# Side-chain changes in a minibinder against an Actinomyces tetratricopeptide repeat protein

A methionine on one of the target's helices was the most distinctive residue of this site, with side chains from the binder's third and fourth helices gathered around it. The target was a tetratricopeptide repeat protein from Actinomyces, possibly a single domain of it, and the binder was an 84-residue minibinder.

Target sequence: GDMDQAQHMYQQAIEANPNDAIILGNYAQILFAKSDDKKAISLAEKAISLASDDEKPLLAECHFYLFAHSPKHRKESGRALKTLLGDGATTGNWPFEMNLERLRREEDPRLNLLEAAARTLGDGNTSQLDAFKEWRDL

Starting binder: MEEKEKILEELYEIAEKLLEIFPESEQAEALKELMENKEDFSIDELIEKLFVIFIKFFSEYRKKFGNGYFLYESFQKLMERYSQ

Structure prediction before any mutation:
């Protein structure tokens, strides 16, 4: 359908730049938002494996997506995200709204936690996560 | 047709801003060349070529300057509109 056009253009960019971790992570975000989770997980895992130490915002983004959208990765990516945030990583004004909109449509019981995590990625204020038992238990 | 023309005009606005803020990008020359030769392409070809250039351009921007970039969200919304 219409998503096939956007997917085609990302596939072109990946074919030209197969080890560009940022392109892989950005595509994973879009696929998670559209609930193509199996492919999105594969892309996020590849992006994480290719990211350099200097690309901590990308790592934080990919672990956020996996923490939010992949039950299999929830603990591992949650711990990684917690460590990155505790070390001061931020993603600035990176937009997470498409992922949060999915969680709202699904009435996900973790929505308040994940909204707080997205805000913390933007503002660096980790104390707003202390209210959540799931977060404290990571 | 009219919606595609609006999408293209908004893509041109993003292109002009990207060239202003990051003229050193490896994608900058490809972007300039596409815009200078826009009459050679259909509207769909222009939109699709701009999207592919922008995907790499935004990656290069993030590698050079770090965190998030306010034009990226506008780009994503345009891609969604085009795909509908």

All structures, and all gains or losses in binding, were computed rather than measured. Each mutant was made from and compared with the reference, the best design up to that point, which was initially the starting binder.

## Glu48→Asn

Binder Glu48, in helix 3, rested against that methionine, target Met9. In the Glu48→Asn mutant, the predicted interaction with the target was roughly preserved, and the reference stayed as it was. The shorter asparagine only grazed target Gln5 and Met9, suggesting that the glutamate's packing had contributed little.

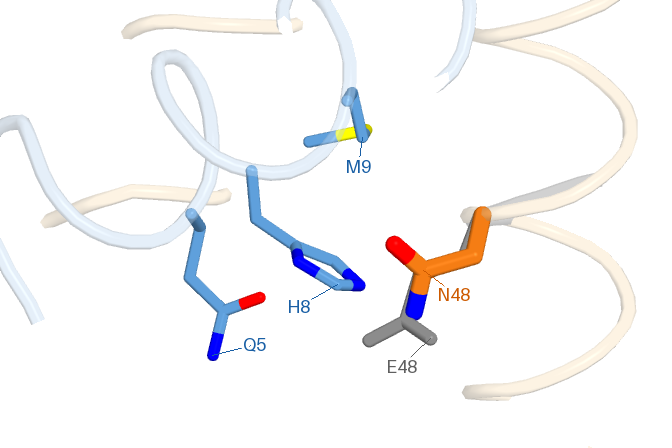
Glu48→Asn near target Gln5, His8 and Met9, with the old side chain in gray, the new one in orange and target residues in blue. Only one of the repeated predictions is pictured each time, with dashes for its possible hydrogen bonds; a bond that most other predictions lack is treated as absent in the text.

## Tyr72→Gln

Binder Tyr72, in helix 4, hydrogen-bonded to target Tyr10 and lay against Trp94 and Pro95. The predicted affinity with Tyr72→Gln trailed that of the reference. Glutamine kept the Trp94 contact but lost the others. A flexible amide probably could not replace a ring that both covered a nonpolar surface and held a hydroxyl in position.

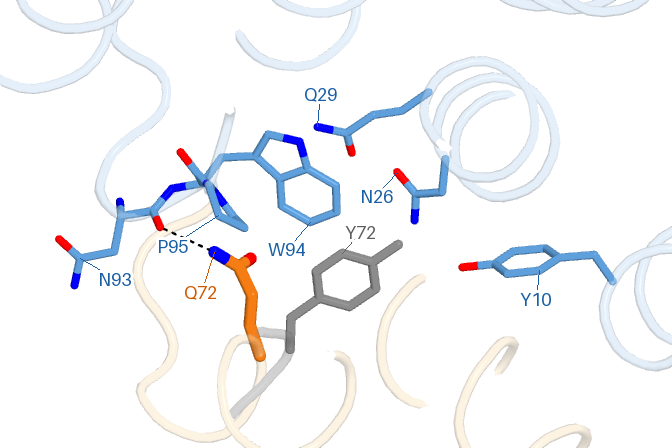
Tyr72→Gln with target Tyr10, Asn26, Gln29, Asn93, Trp94 and Pro95.

## Lys63→His

Binder Lys63, in helix 3, formed a salt bridge with target Asp20 and leaned on Ile22. With Lys63→His, the binder was predicted to underperform the reference by a wide margin. No reliable binding pose emerged. Histidine is shorter than lysine and mostly uncharged at neutral pH, so loss of the salt bridge was a likely cause.

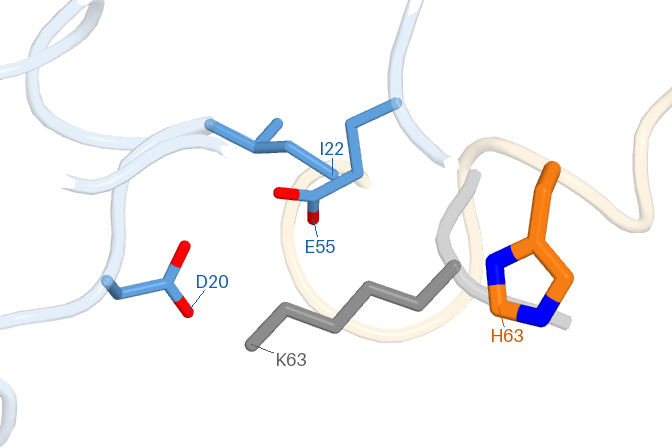
Lys63→His laid onto the reference pose, beside target Asp20, Ile22 and Glu55.

## Tyr72→Thr

Binder Tyr72, which linked target Tyr10 with Trp94 and Pro95, was next changed to threonine. Modelled recognition of the target was far poorer than in the reference. Only the Trp94 contact survived, as with glutamine, so the contacts alone did not explain the larger loss. Threonine's shorter reach and its β-branching, which helices tolerate poorly, may have added to the cost.

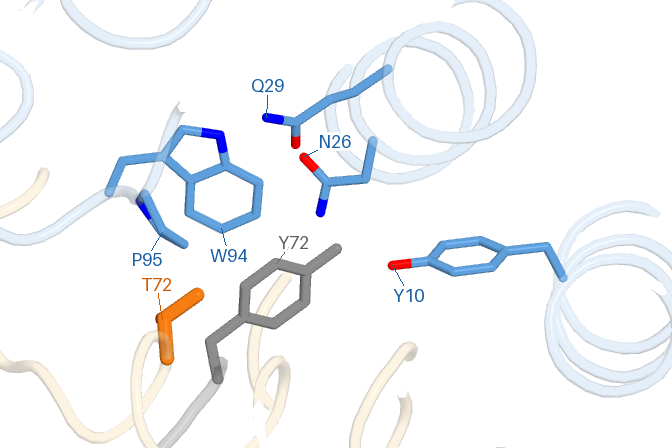
Tyr72→Thr with target Tyr10, Asn26, Gln29, Trp94 and Pro95.

## Gly68→Pro

Binder Gly68, in the loop between helices 3 and 4, brushed target Asn93 and Trp94. In the Gly68→Pro mutant, the computed interaction was greatly weakened, and the binder could not be placed with confidence. Glycine permits backbone angles that proline's ring forbids, so the change may have distorted the turn connecting the binding helices.

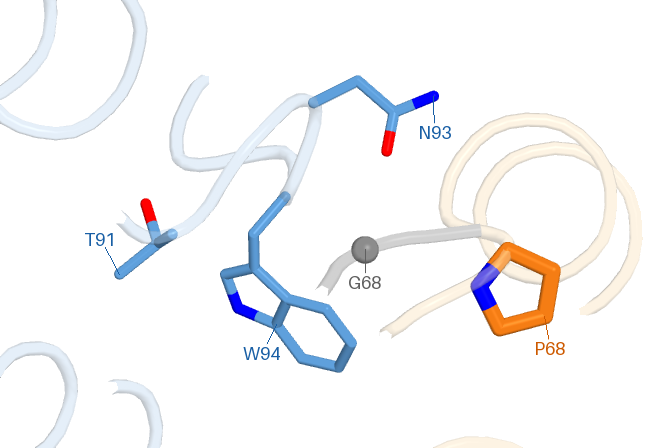
Gly68→Pro laid onto the reference pose, near target Thr91, Asn93 and Trp94.

## Phe51→Tyr

Binder Phe51, in helix 3, pressed against target Met9. The affinity expected from Phe51→Tyr fell far below that of the reference. The arrangement of the complex became uncertain. Tyrosine adds only a hydroxyl, which may have lacked either room or a hydrogen-bond partner in this nonpolar spot.

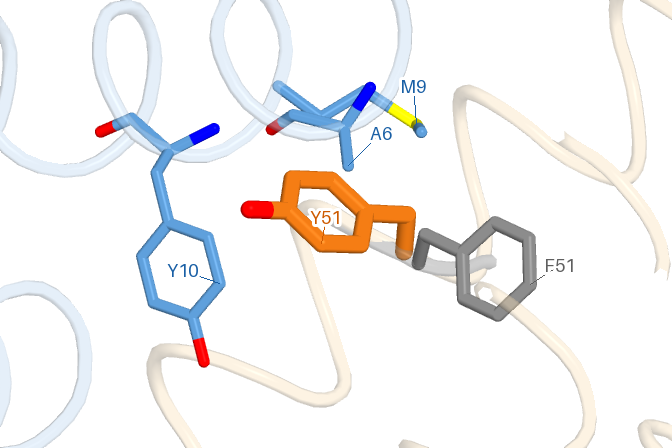
Phe51→Tyr laid onto the reference pose, with target Ala6, Met9 and Tyr10.

## Phe51→Met

The same binder phenylalanine, next to target Met9, was then changed to methionine. This binder was predicted to outperform the reference and became the new one. Met51 still packed against Met9. A slimmer, flexible, nonpolar chain plausibly fitted better than a rigid ring, which would also account for the result with the larger, more polar tyrosine.

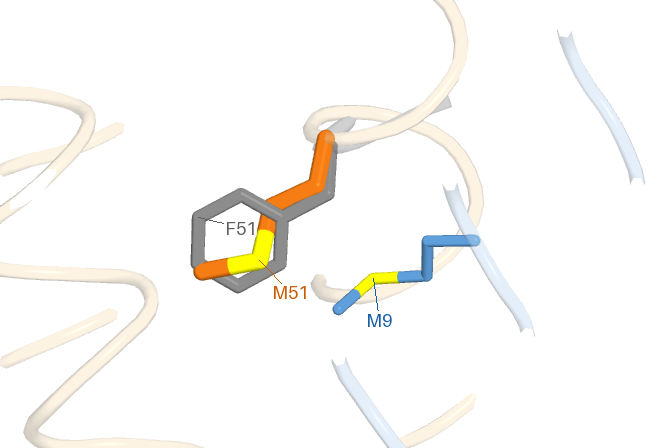
Phe51→Met beside target Met9.

## Gly66→Tyr

Binder Gly66, in the loop after helix 3, made only glancing contact with target Pro57. In the Gly66→Tyr mutant, predicted recognition was much poorer than in the reference, which now carried Met51. There was no dependable pose to inspect. The turn may have needed glycine's flexibility or had no space for an aromatic ring.

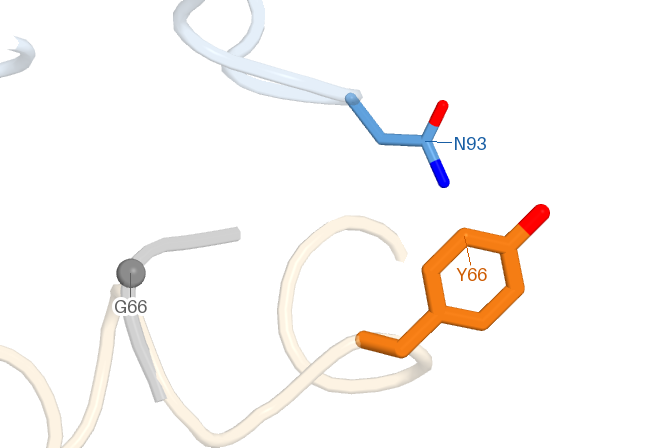
Gly66→Tyr laid onto the reference pose, near target Asn93.

## Glu73→Lys

Binder Glu73, in helix 4, lay against target Pro95. In the Glu73→Lys mutant, the modelled interaction was sharply weakened, and the binding geometry was left unresolved. The glutamate had shown no salt bridge to the target, so its contacts did not explain so large a loss, although reversing the charge could have disturbed the local electrostatics.

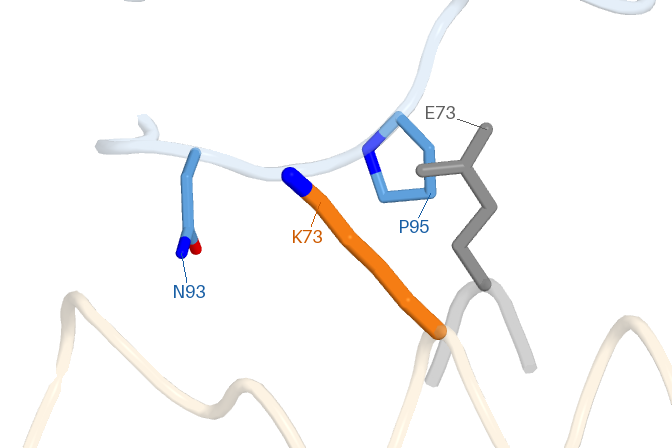
Glu73→Lys with target Asn93 and Pro95.

## Arg62→Trp

Binder Arg62, in helix 3, packed against target Ile22 and Trp94, hydrogen-bonded to Asn26 and formed a salt bridge with Glu61. The computed affinity with Arg62→Trp lagged far behind that of the reference. No trustworthy pose was found. Arginine's nonpolar stem and charged tip apparently suited this mixed surface, whereas tryptophan offered rigid bulk and no charge to pair with Glu61.

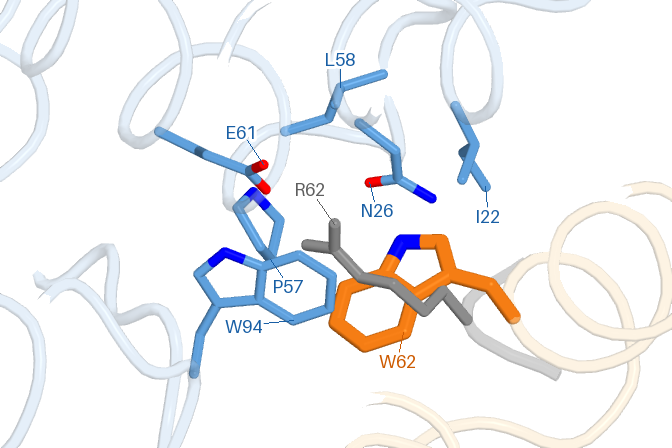
Arg62→Trp among target Ile22, Asn26, Pro57, Leu58, Glu61 and Trp94.

## Glu48→Asn alongside Met51

Binder Glu48, still resting on target Met9, was again changed to asparagine, now with Met51 one helical turn away. The binder was predicted to outperform the reference, and the change was carried forward. Asn48 packed against Met9 and hydrogen-bonded to target Gln12, while binder Met79 lost its contact with Met9.

The same change had been about neutral beside Phe51. Methionine perhaps let the short amide settle within reach of Gln12, an example of how the value of a side chain can depend on its neighbors.

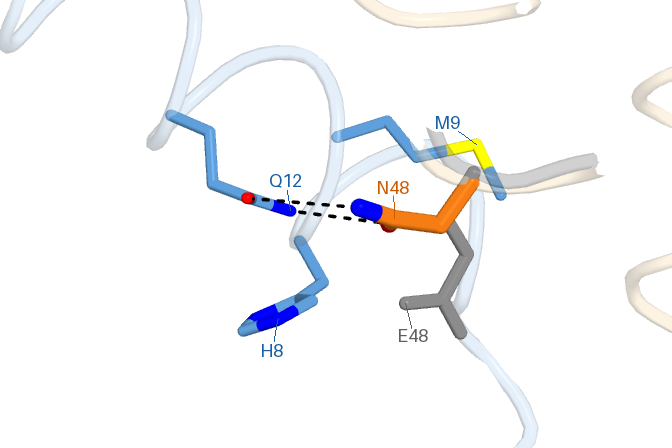
Glu48→Asn with target His8, Met9 and Gln12.

## Gln84→Asn

Binder Gln84, at the C-terminus, had no lasting contact with the target. In the Gln84→Asn mutant, predicted recognition about equaled that of the reference, and the change was not kept. Asn84 made no steady contact either. Elsewhere, binder Arg62 gained a hydrogen bond to target Asn26, and binder Asn67 gained packing against target Pro57 and a hydrogen bond to the Thr91 backbone. Extra contacts in a model thus did not guarantee a better design.

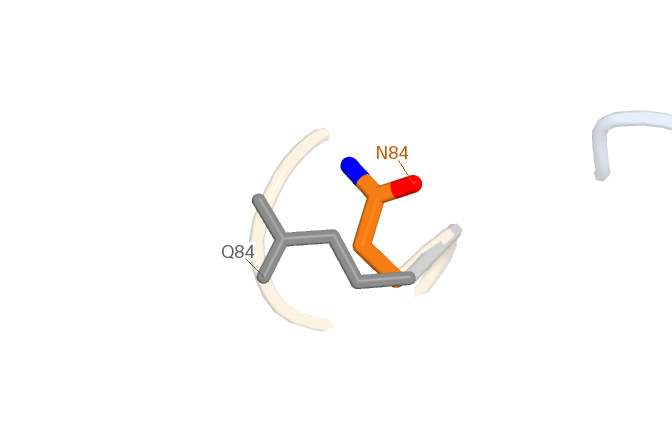
Gln84→Asn, with no target residue close enough to be drawn.

## Glu73→Lys alongside Asn48 and Met51

Binder Glu73, still against target Pro95, was changed to lysine in the updated reference. The predicted interaction was again greatly weakened, with no well-defined pose. Asn48 had evidently done nothing to make lysine acceptable here.

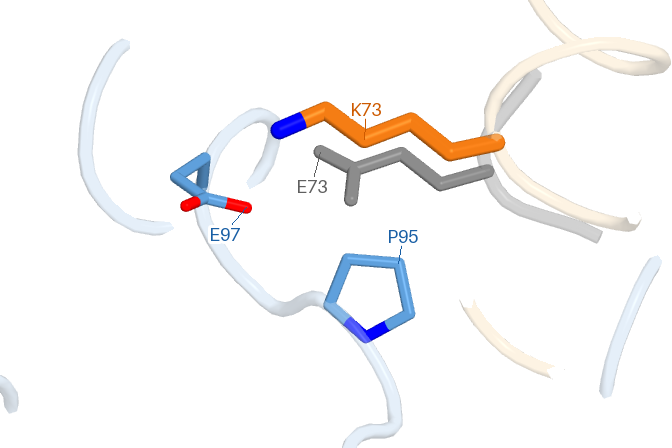
Glu73→Lys with target Pro95 and Glu97.

## Glu73→Leu

Binder Glu73, the neighbor of target Pro95, was then changed to nonpolar leucine. The expected affinity trailed that of the reference by a large margin. Leu73 made no persistent target contact, and helix 4 lost the hydrogen bonds from binder Tyr72 to target Tyr10 and from binder Gln76 to target Gln29. New contacts from binder Lys56 to target Ala13 and from binder Arg62 to target Asn26 did not compensate.

Because both lysine and leucine fared badly, added positive charge could not be the whole explanation. The glutamate may have helped to position helix 4.

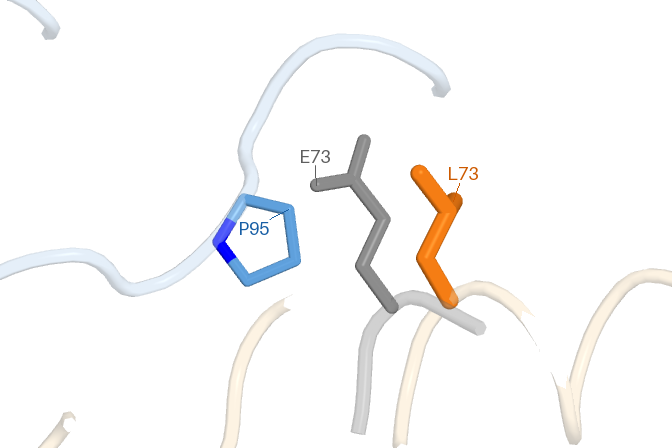
Glu73→Leu beside target Pro95.

## Ile55→Phe

Binder Ile55, in helix 3, nestled among target Met9, Tyr10, Ala13 and Ile23. With Ile55→Phe, the binder was predicted to perform far below the reference. Its position on the target could not be established. Isoleucine probably already filled this hydrophobic hollow, leaving no room for a phenyl ring.

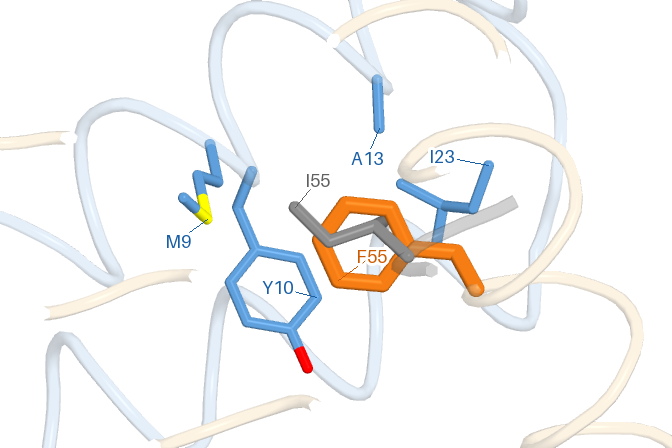
Ile55→Phe among target Met9, Tyr10, Ala13 and Ile23.

## Tyr61→Ile

Binder Tyr61, in helix 3, had no steady contact with the target. In the Tyr61→Ile mutant, modelled recognition improved, and this design became the reference. Ile61 did not consistently touch the target either, so the contacts did not explain the gain. Better packing within the binder, next to Arg62, was one possibility.

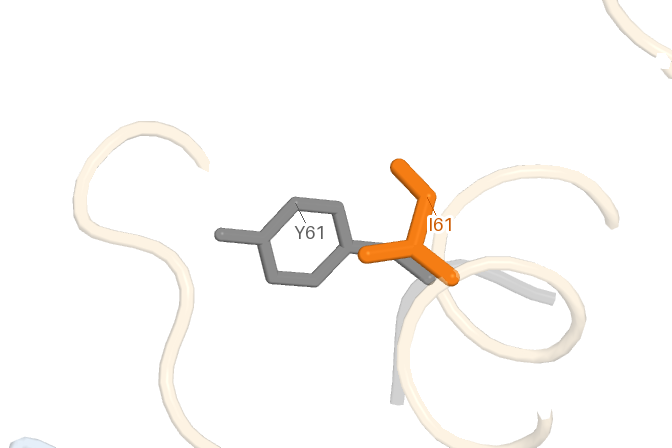
Tyr61→Ile, with no target residue near enough to be drawn.

## The resulting design

The best design overall combined Glu48→Asn, Phe51→Met and Tyr61→Ile. It was predicted to bind far better than the starting binder, and its interface was modelled with confidence.

Final binder: MEEKEKILEELYEIAEKLLEIFPESEQAEALKELMENKEDFSIDELINKLMVIFIKFFSEIRKKFGNGYFLYESFQKLMERYSQ

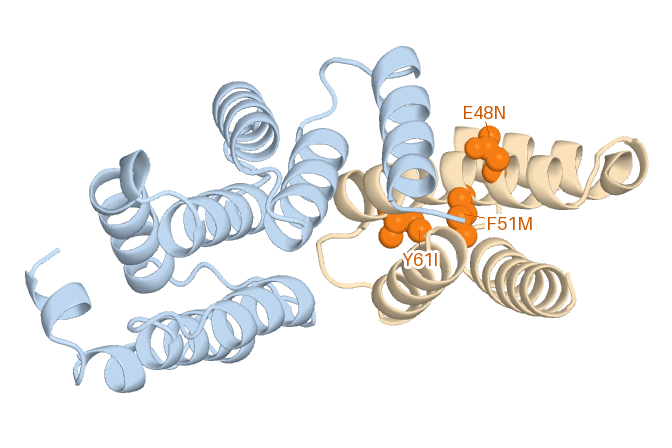
The whole final complex, with the target in pale blue, the binder in pale orange and the changed side chains Asn48, Met51 and Ile61 as orange spheres.

## What this target wanted from a binder

The predictions favored closely fitting nonpolar side chains around target Met9: a flexible Met51, Val52 and Ile55 from binder helix 3, with Met79 and Tyr82 from helix 4 covering the same target helix. At the edge of this patch, binder Asn48 offered a short amide to target Gln12, but it helped only once Met51 was present.

Farther along helix 3, they favored polar groups matched to the target's acids. Binder Ser59 and Lys63 met target Asp20, and binder Arg62 met Glu61, each also lying against target Ile22. On helix 4, they favored an aromatic ring with a hydroxyl at position 72, spanning target Tyr10, Trp94 and Pro95. Hydrogen bonds from binder Asn67, Gln76 and Ser83 completed the interface, though these positions were never varied. Glutamate at 73 and isoleucine at 61 were preferred for less clear reasons.

The changes to avoid in the binder, according to the predictions, were tyrosine at 51, phenylalanine at 55, loss of the positive charge at 62 or 63, smaller polar residues at 72, lysine or leucine at 73, and bulky or rigid replacements for the loop glycines at 66 and 68.